# Fitting a nanobody to a Pontibacter N-acetyltransferase

The site on this Pontibacter N-acetyltransferase posed a problem of mixed chemistry. Hydrophobic side chains on its strands lay beside charged loops, so a binder had to cover the nonpolar surface while leaving the charges either paired or exposed to water. All structures and binding outcomes here were predicted by computation, and none was measured.

Target sequence: MYSYLLEELSKAIGARLLVQFEYNGSIYVVEPHLVGHNHNHQDCLCAWLAERLKGADEKNRWHCFMLSDIRNLKLLDKRFSQHRPGYDPYDNSMSRIYYRI

Starting nanobody: QVQLVESGGGLVQPGRSLRLSCAASGYDISDDFMAWYRQAPGKQRELVASILSDGSTNYADSVKGRFTISRDNGKNTVYLQMNSLKPEDTAVYYCNVPSTNYWGQGTQVTVSS

Structure prediction before any mutation:
Amino acid sequence: MYSYLLEELSKAIGARLLVQFEYNGSIYVVEPHLVGHNHNHQDCLCAWLAERLKGADEKNRWHCFMLSDIRNLKLLDKRFSQHRPGYDPYDNSMSRIYYRI
Amino acid sequence: QVQLVESGGGLVQPGRSLRLSCAASGYDISDDFMAWYRQAPGKQRELVASILSDGSTNYADSVKGRFTISRDNGKNTVYLQMNSLKPEDTAVYYCNVPSTNYWGQGTQVTVSS
Repeated sequence: MYSYLLEELSKAIGARLLVQFEYNGSIYVVEPHLVGHNHNHQDCLCAWLAERLKGADEKNRWHCFMLSDIRNLKLLDKRFSQHRPGYDPYDNSMSRIYYRI
Repeated sequence: QVQLVESGGGLVQPGRSLRLSCAASGYDISDDFMAWYRQAPGKQRELVASILSDGSTNYADSVKGRFTISRDNGKNTVYLQMNSLKPEDTAVYYCNVPSTNYWGQGTQVTVSS
């Protein structure tokens, strides 16, 4: 189940590509920054929301997505160039980091 | 207060075209991230097309090359041009504002074989 999703996210992180996916009935477009295993034994994607969501902080668009709930991931032709403010490449909420920018 | 009203659905023969409209009131959708979904009987709702805030567009593989999403900010409206329609395109089509999660009530498209 995860092998395709992890492979595609690794490509997107390595190439700095935006990704689009469905998550709990909604569509998201994000800049994928880090994929890891959290202390609740869940694999998750930490990403910056490239398109705004209702109620999201304009300055802090960080969101964590459980990989098990990501559906229909699509890599877009649009790139991001740099990590976003507040990116923590040593995220201590993770017991293991698989991929990061 | 916010309403999204889809229109332009109907019954058509395979190979024909329809243009769906999604008119917004009570909310300005200019340059907003917008999506079209569809739901066929007995199936889960699926994303058909999206148009991002910068105007770039994305499509489900099943409709790529046949459908075009566009917008007219002056009319506060988003469109779905559906060409070369197939019976498998039969569904209720919904527009959606992902940023606010507003949904329209849907418009029925039926492609009879």

Residues are numbered sequentially along each chain, without an antibody scheme. At the start, binder F33, L47, L52 and P98 covered a patch formed by target I27, V29 and E51. In the binder's CDR2 loop, S50 and S53 hydrogen-bonded to target Q20 and E51 respectively, and D54 formed a salt bridge with target K78. Each round mutated the best nanobody so far, called the template, and was compared with it.

## Round 1: N101S

The CDR3 mutation N101S ranked lower than the template. The asparagine had made no consistent contact with the target, yet the serine variant could not be placed reliably. The contacts did not explain the loss.

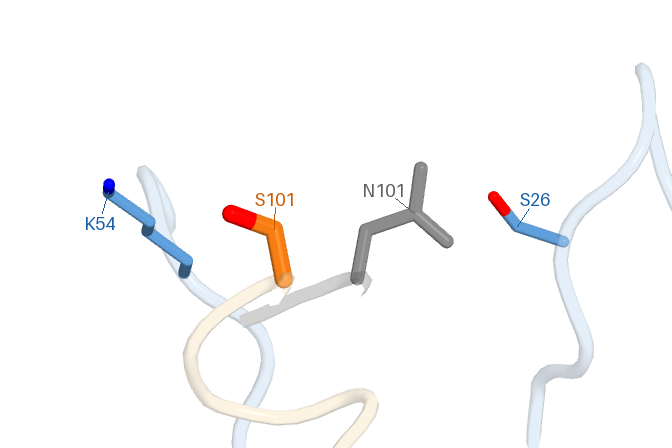
N101S near target S26 and K54, with the old side chain in gray, the new one in orange and target residues in blue. Each close-up shows one of several predicted models, with close polar atoms joined by dashes; the text follows the consensus of the predictions, so the two can differ.

## Round 2: F33Y, S50A, S53G

Together, F33Y in CDR1 and S50A and S53G in CDR2 ranked far lower, with no dependable binding pose. Tyrosine added a hydroxyl to a ring that had rested on target I27, V29 and E51, while the other mutations removed hydroxyls that had bonded to target Q20 and E51. Any of these could have contributed.

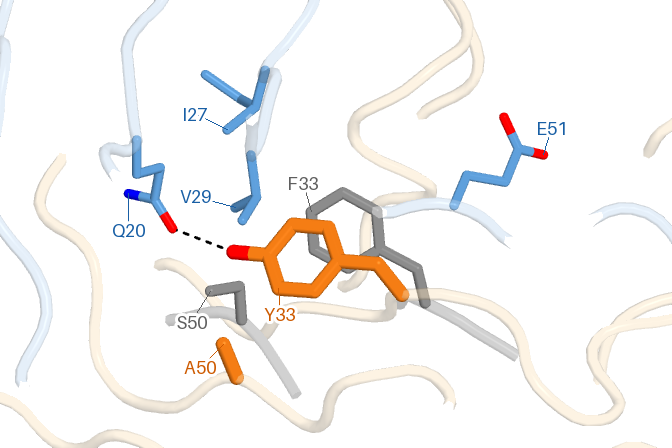
F33Y and S50A with target Q20, I27, V29 and E51.

## Round 3: D54G, N96S, S99I

Combining D54G in CDR2 with N96S and S99I in CDR3 gave a design that ranked far lower, and its placement was uncertain. Glycine could not supply the salt bridge to target K78, a plausible but unisolated cause. Binder N96 had lacked a steady partner, and S99 had bonded backbone to backbone with target K54.

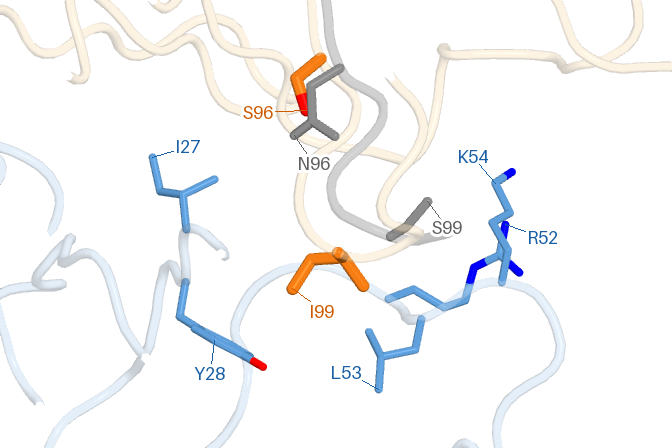
S99I and N96S with target I27, Y28, R52, L53 and K54.

## Round 4: L52I, N58K, S99L

The variant carrying L52I and N58K in CDR2, plus S99L, ranked far lower. No convincing complex emerged. Binder L52 had lain against target V29 and E51, and N58 had only grazed target Q20 and L76. Altered branching or the added positive charge may have spoiled the fit, but the mutations' effects could not be separated.

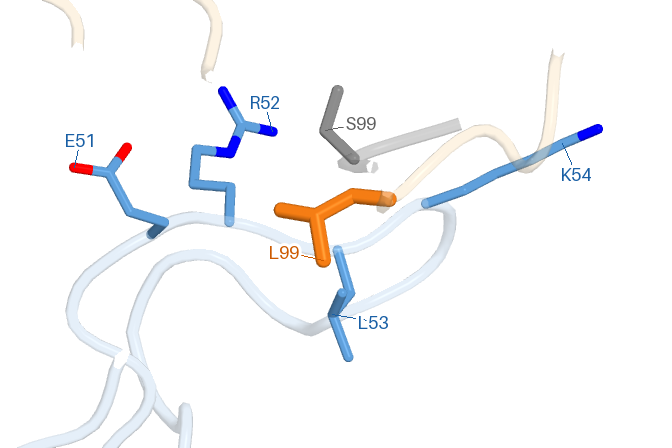
S99L, overlaid on the earlier design's pose, with target E51, R52, L53 and K54.

## Round 5: F33Y, S50N, L52Q

With F33Y, S50N and L52Q, the nanobody ranked far lower and lacked a reliable pose. Both hydrophobic side chains over target V29 became more polar, and the serine facing target Q20 gave way to a larger amide. Burying polar groups without partners may have been costly. The starting design remained the template.

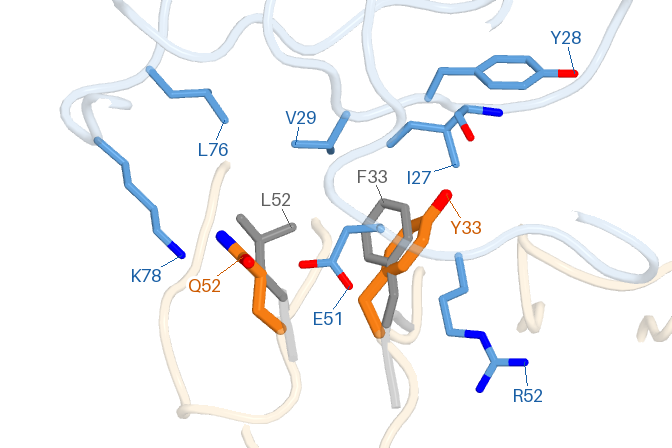
F33Y and L52Q, overlaid on the earlier design's pose, with target residues including I27, V29 and E51.

## Round 6: S99L

On its own, S99L ranked higher and became the template. The serine's backbone bond to target K54 was replaced by a backbone hydrogen bond to target S26, and the leucine settled against target Y28, R52 and L53. Target K54 now met binder S30 and D32 in CDR1. Either the added packing or this rearrangement could have helped, and the result suggested that the loss in round 4 involved the CDR2 mutations.

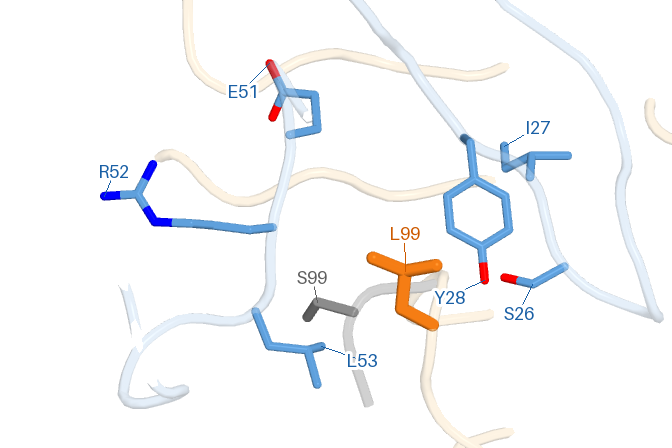
S99L, with the old binder overlaid on the new pose, beside target S26, I27, Y28, E51, R52 and L53.

## Round 7: F33L

F33L ranked lower. Leucine reached the same target residues as phenylalanine, I27, V29 and E51, though perhaps with less complete coverage. Elsewhere, binder Y27 gained contact with target K54 and binder N58 with target Q20, while binder S30 lost its backbone hydrogen bond to target K54.

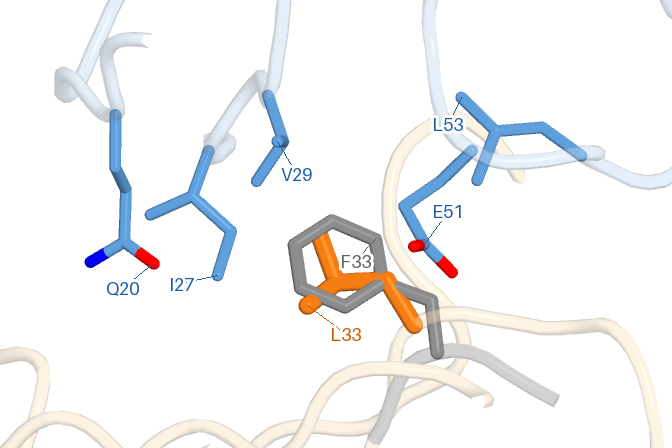
F33L with target Q20, I27, V29, E51 and L53.

## Round 8: L52F

The single mutation L52F ranked far lower, leaving no trustworthy pose. Leucine had fitted against target V29 and E51. Since phenylalanine is also hydrophobic, the likelier difficulty was the size and rigid shape of its ring.

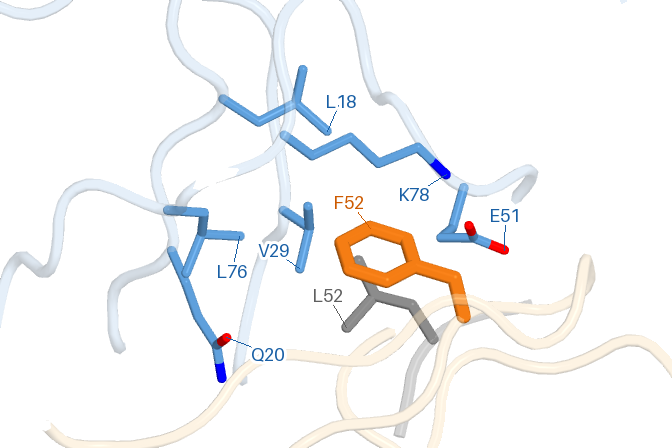
L52F with target L18, Q20, V29, E51, L76 and K78.

## Round 9: F33W

After F33W, the design ranked far lower and could not be positioned with confidence. The space over target I27, V29 and E51 had accommodated phenylalanine or leucine, but was probably too tight for tryptophan's fused rings.

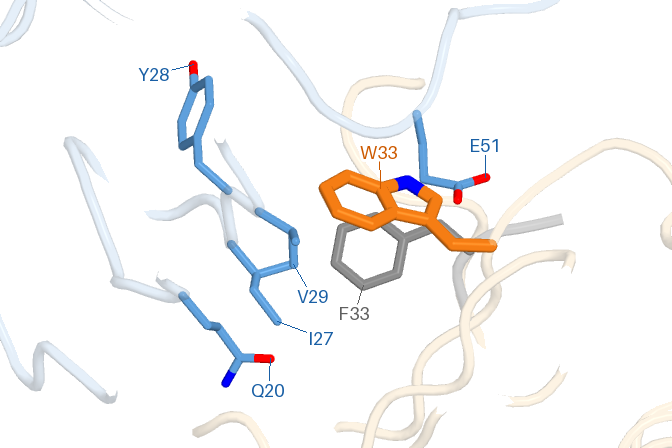
F33W with target Q20, I27, Y28, V29 and E51.

## Round 10: L99R

L99R ranked far lower than the template, with no well-defined binding mode. The leucine had nestled among target Y28, R52 and L53. Arginine would have brought a long, positive side chain near target R52 and K54, so charge repulsion was a reasonable explanation.

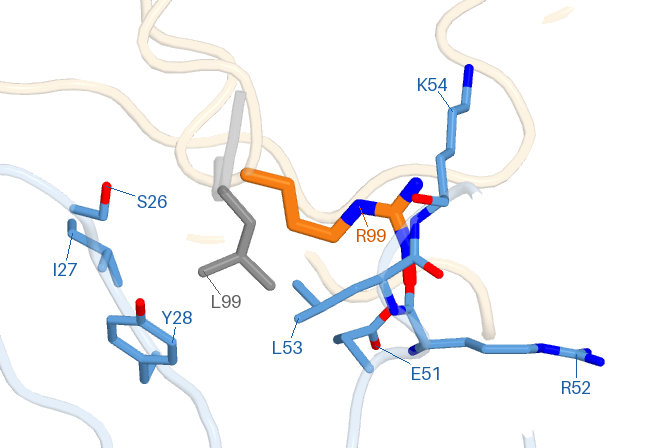
L99R with target residues including Y28, R52, L53 and K54.

## Round 11: Y27T, F33L, N58F

The combination of Y27T, F33L and N58F ranked higher, and all three were carried forward. In CDR1, Y27 had only brushed target L53, whereas threonine lay against target K54 and hydrogen-bonded to it. Binder L33 kept the contacts with target I27, V29 and E51. In CDR2, N58 had touched target L76, and phenylalanine reached target K78 too, plausibly because a ring can rest along lysine's hydrocarbon stem.

Binder D32 also gained a salt bridge to target K54, although binder S30 lost its bond there. Target K78 gained packing from binder L52 and a hydrogen bond from binder S56. Because F33L alone had ranked lower, the benefit probably depended on one or both of its companions.

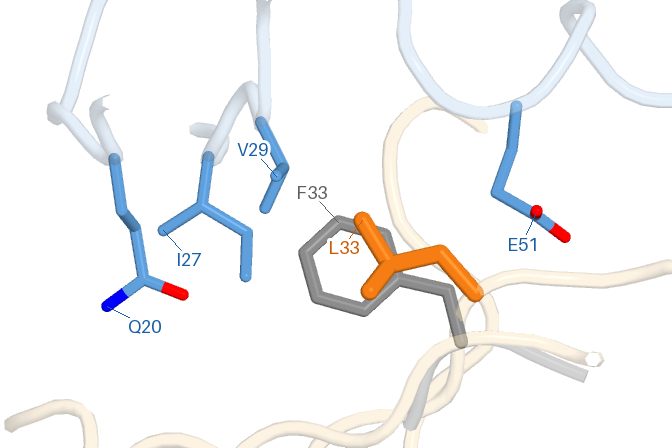
F33L with target Q20, I27, V29 and E51.

## Round 12: T100D

In CDR3, T100D ranked lower. Threonine had pressed against target K54, but aspartate scarcely reached it and formed no salt bridge despite its opposite charge. Binder T27 and D32 also lost their packing on that lysine, while binder L99 gained contact with target E51 and lost its bond to target S26. Close fit around the lysine seemed to matter more than extra negative charge.

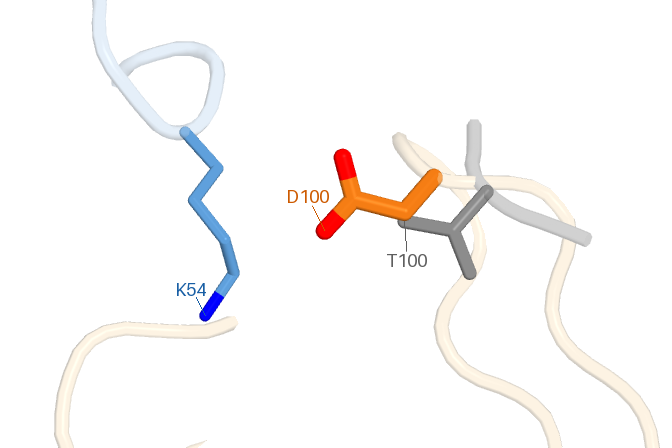
T100D beside target K54.

## Round 13: D31Q

The CDR1 mutation D31Q ranked about the same as the template and was not kept. Aspartate and glutamine each made only glancing contact with target E51, which suggested that this position contributed little.

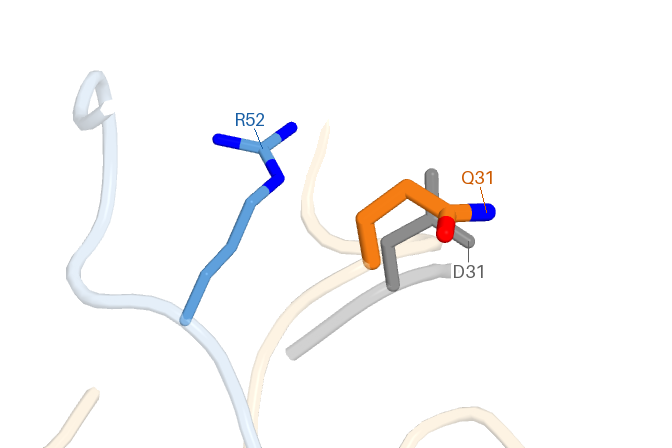
D31Q beside target R52.

## Round 14: L33Y

With L33Y, the nanobody ranked far lower and had no reliable placement. Leucine had covered target I27, V29 and E51. Phenylalanine had fitted there in earlier templates, so tyrosine's hydroxyl was the likely obstacle, through either extra length or buried polarity. The same problem may have contributed in rounds 2 and 5.

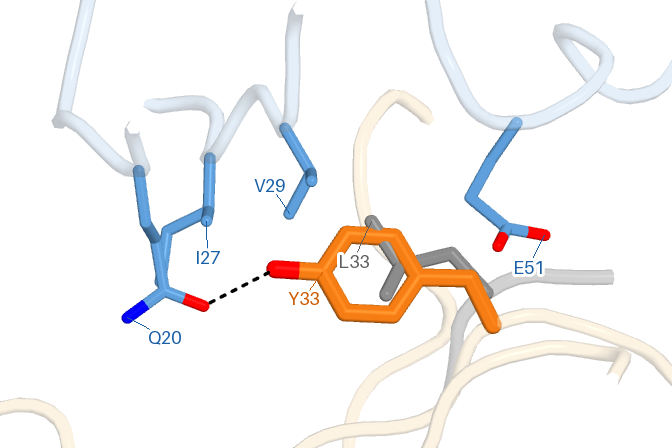
L33Y with target Q20, I27, V29 and E51.

## Round 15: T27N, S50R, D54I

Introduced together, T27N, S50R and D54I ranked far lower, and the pose was unresolved. The replaced residues had supplied hydrogen bonds to target K54 and Q20 and the salt bridge to target K78. Isoleucine could not maintain that bridge, and arginine may have crowded the serine's space, but no single cause was isolated.

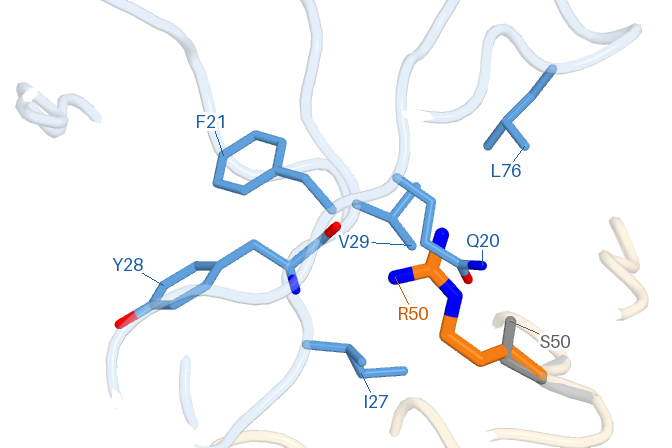
S50R, overlaid on the earlier design's pose, with target Q20, F21, I27, Y28, V29 and L76.

## Round 16: T27N, F58L, L99I

A design with T27N, F58L and L99I ranked far lower. Binder N27 lost the threonine's hold on target K54. Binder L58 touched target Q20, K74 and L76 but no longer K78. Binder I99 met target E51 and L53, giving up target S26 and Y28.

Target K78 also lost contacts from binder L52 and S56, and target K54 lost binder Y102. Loosening around both lysines may have accounted for the drop.

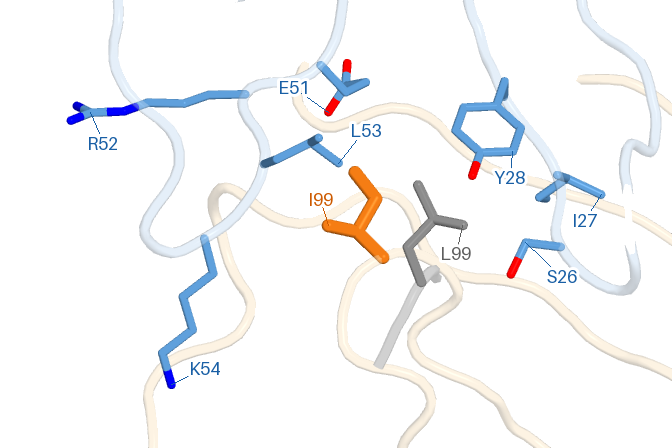
L99I with target residues including S26, Y28, E51 and L53.

## Round 17: L99S

L99S, which restored the starting residue, ranked higher and became the template. Serine gave up leucine's packing on target S26, Y28 and L53, but kept the backbone hydrogen bond to target S26 and added a side-chain bond to it.

The preference in round 6 had been the opposite, but the serine in that comparison had bonded to target K54. The mutations from round 11 may have positioned CDR3 so that a small polar residue could pair with target S26 instead.

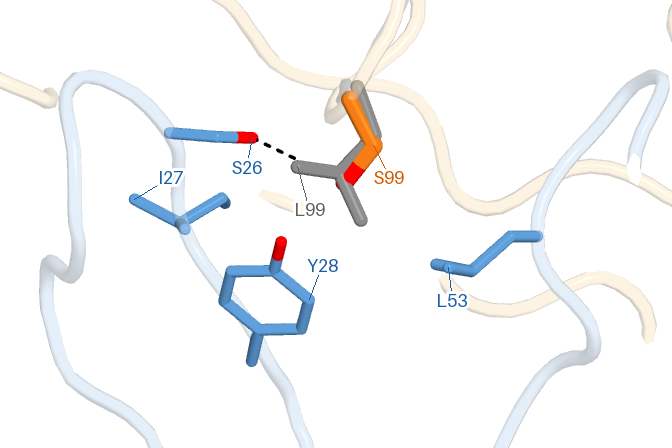
L99S with target S26, I27, Y28 and L53.

## Round 18: D31Q

Repeated on the new template, D31Q left the ranking essentially unchanged and was not adopted. Either side chain again merely skimmed target E51, consistent with a peripheral position.

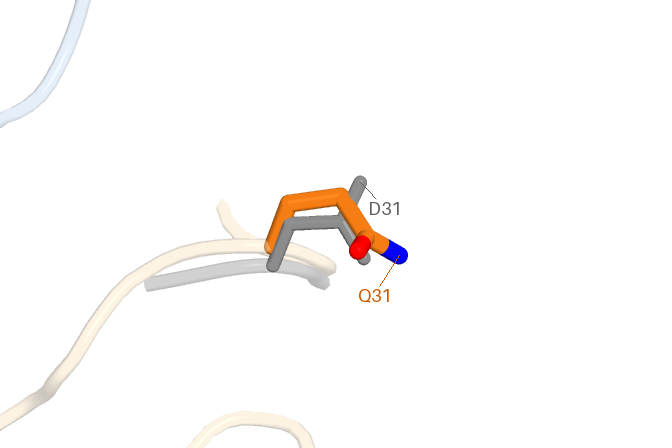
D31Q, with no target residue close enough to be drawn.

## The best design and what the target favored

The template from round 17 was the best overall: QVQLVESGGGLVQPGRSLRLSCAASGTDISDDLMAWYRQAPGKQRELVASILSDGSTFYADSVKGRFTISRDNGKNTVYLQMNSLKPEDTAVYYCNVPSTNYWGQGTQVTVSS

It differed from the start by Y27T, F33L and N58F, ranked far higher, and had a confidently predicted interface. Its unmutated framework also formed salt bridges, from binder D61 to target K74 and from binder K64 to target D77.

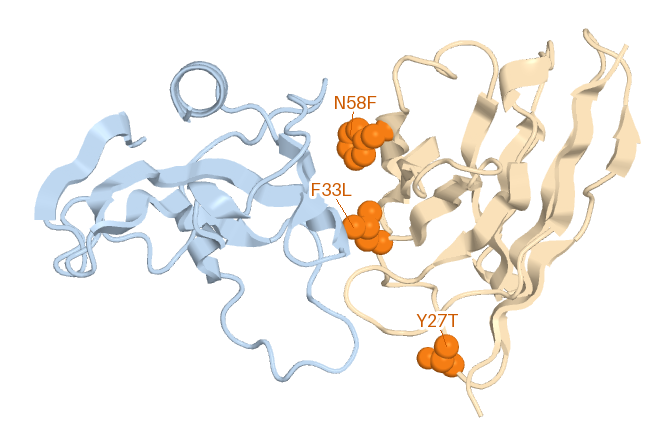
The final complex, with the target in pale blue, the binder in pale orange and side chains that differ from the start as orange spheres.

The predictions favored a closely fitted hydrophobic center over target I27, V29 and E51, supplied by binder L33, L47, L52 and P98. Binder position 33 accepted phenylalanine or leucine, with phenylalanine ahead in the only direct comparison, and position 52 did best as leucine.

Around that center, they favored both packing and polar partners for the target's lysines. Target K54 took a hydrogen bond from binder T27, a salt bridge from D32 and packing from V97, T100 and Y102. Target K78 was met by the binder's acidic D54, small polar S56 and aromatic F58. Binder serines 50, 53 and 99 bonded to target Q20, E51 and S26 respectively, although the choice between serine and leucine at 99 depended on the rest of the design. Many of these roles were inferred from contacts or combined mutations rather than tested singly.

The predictions argued against tyrosine or tryptophan at binder position 33, phenylalanine at 52, arginine at 99, aspartate at 100 and serine at 101, and against combinations that stripped CDR2 of its polar contacts.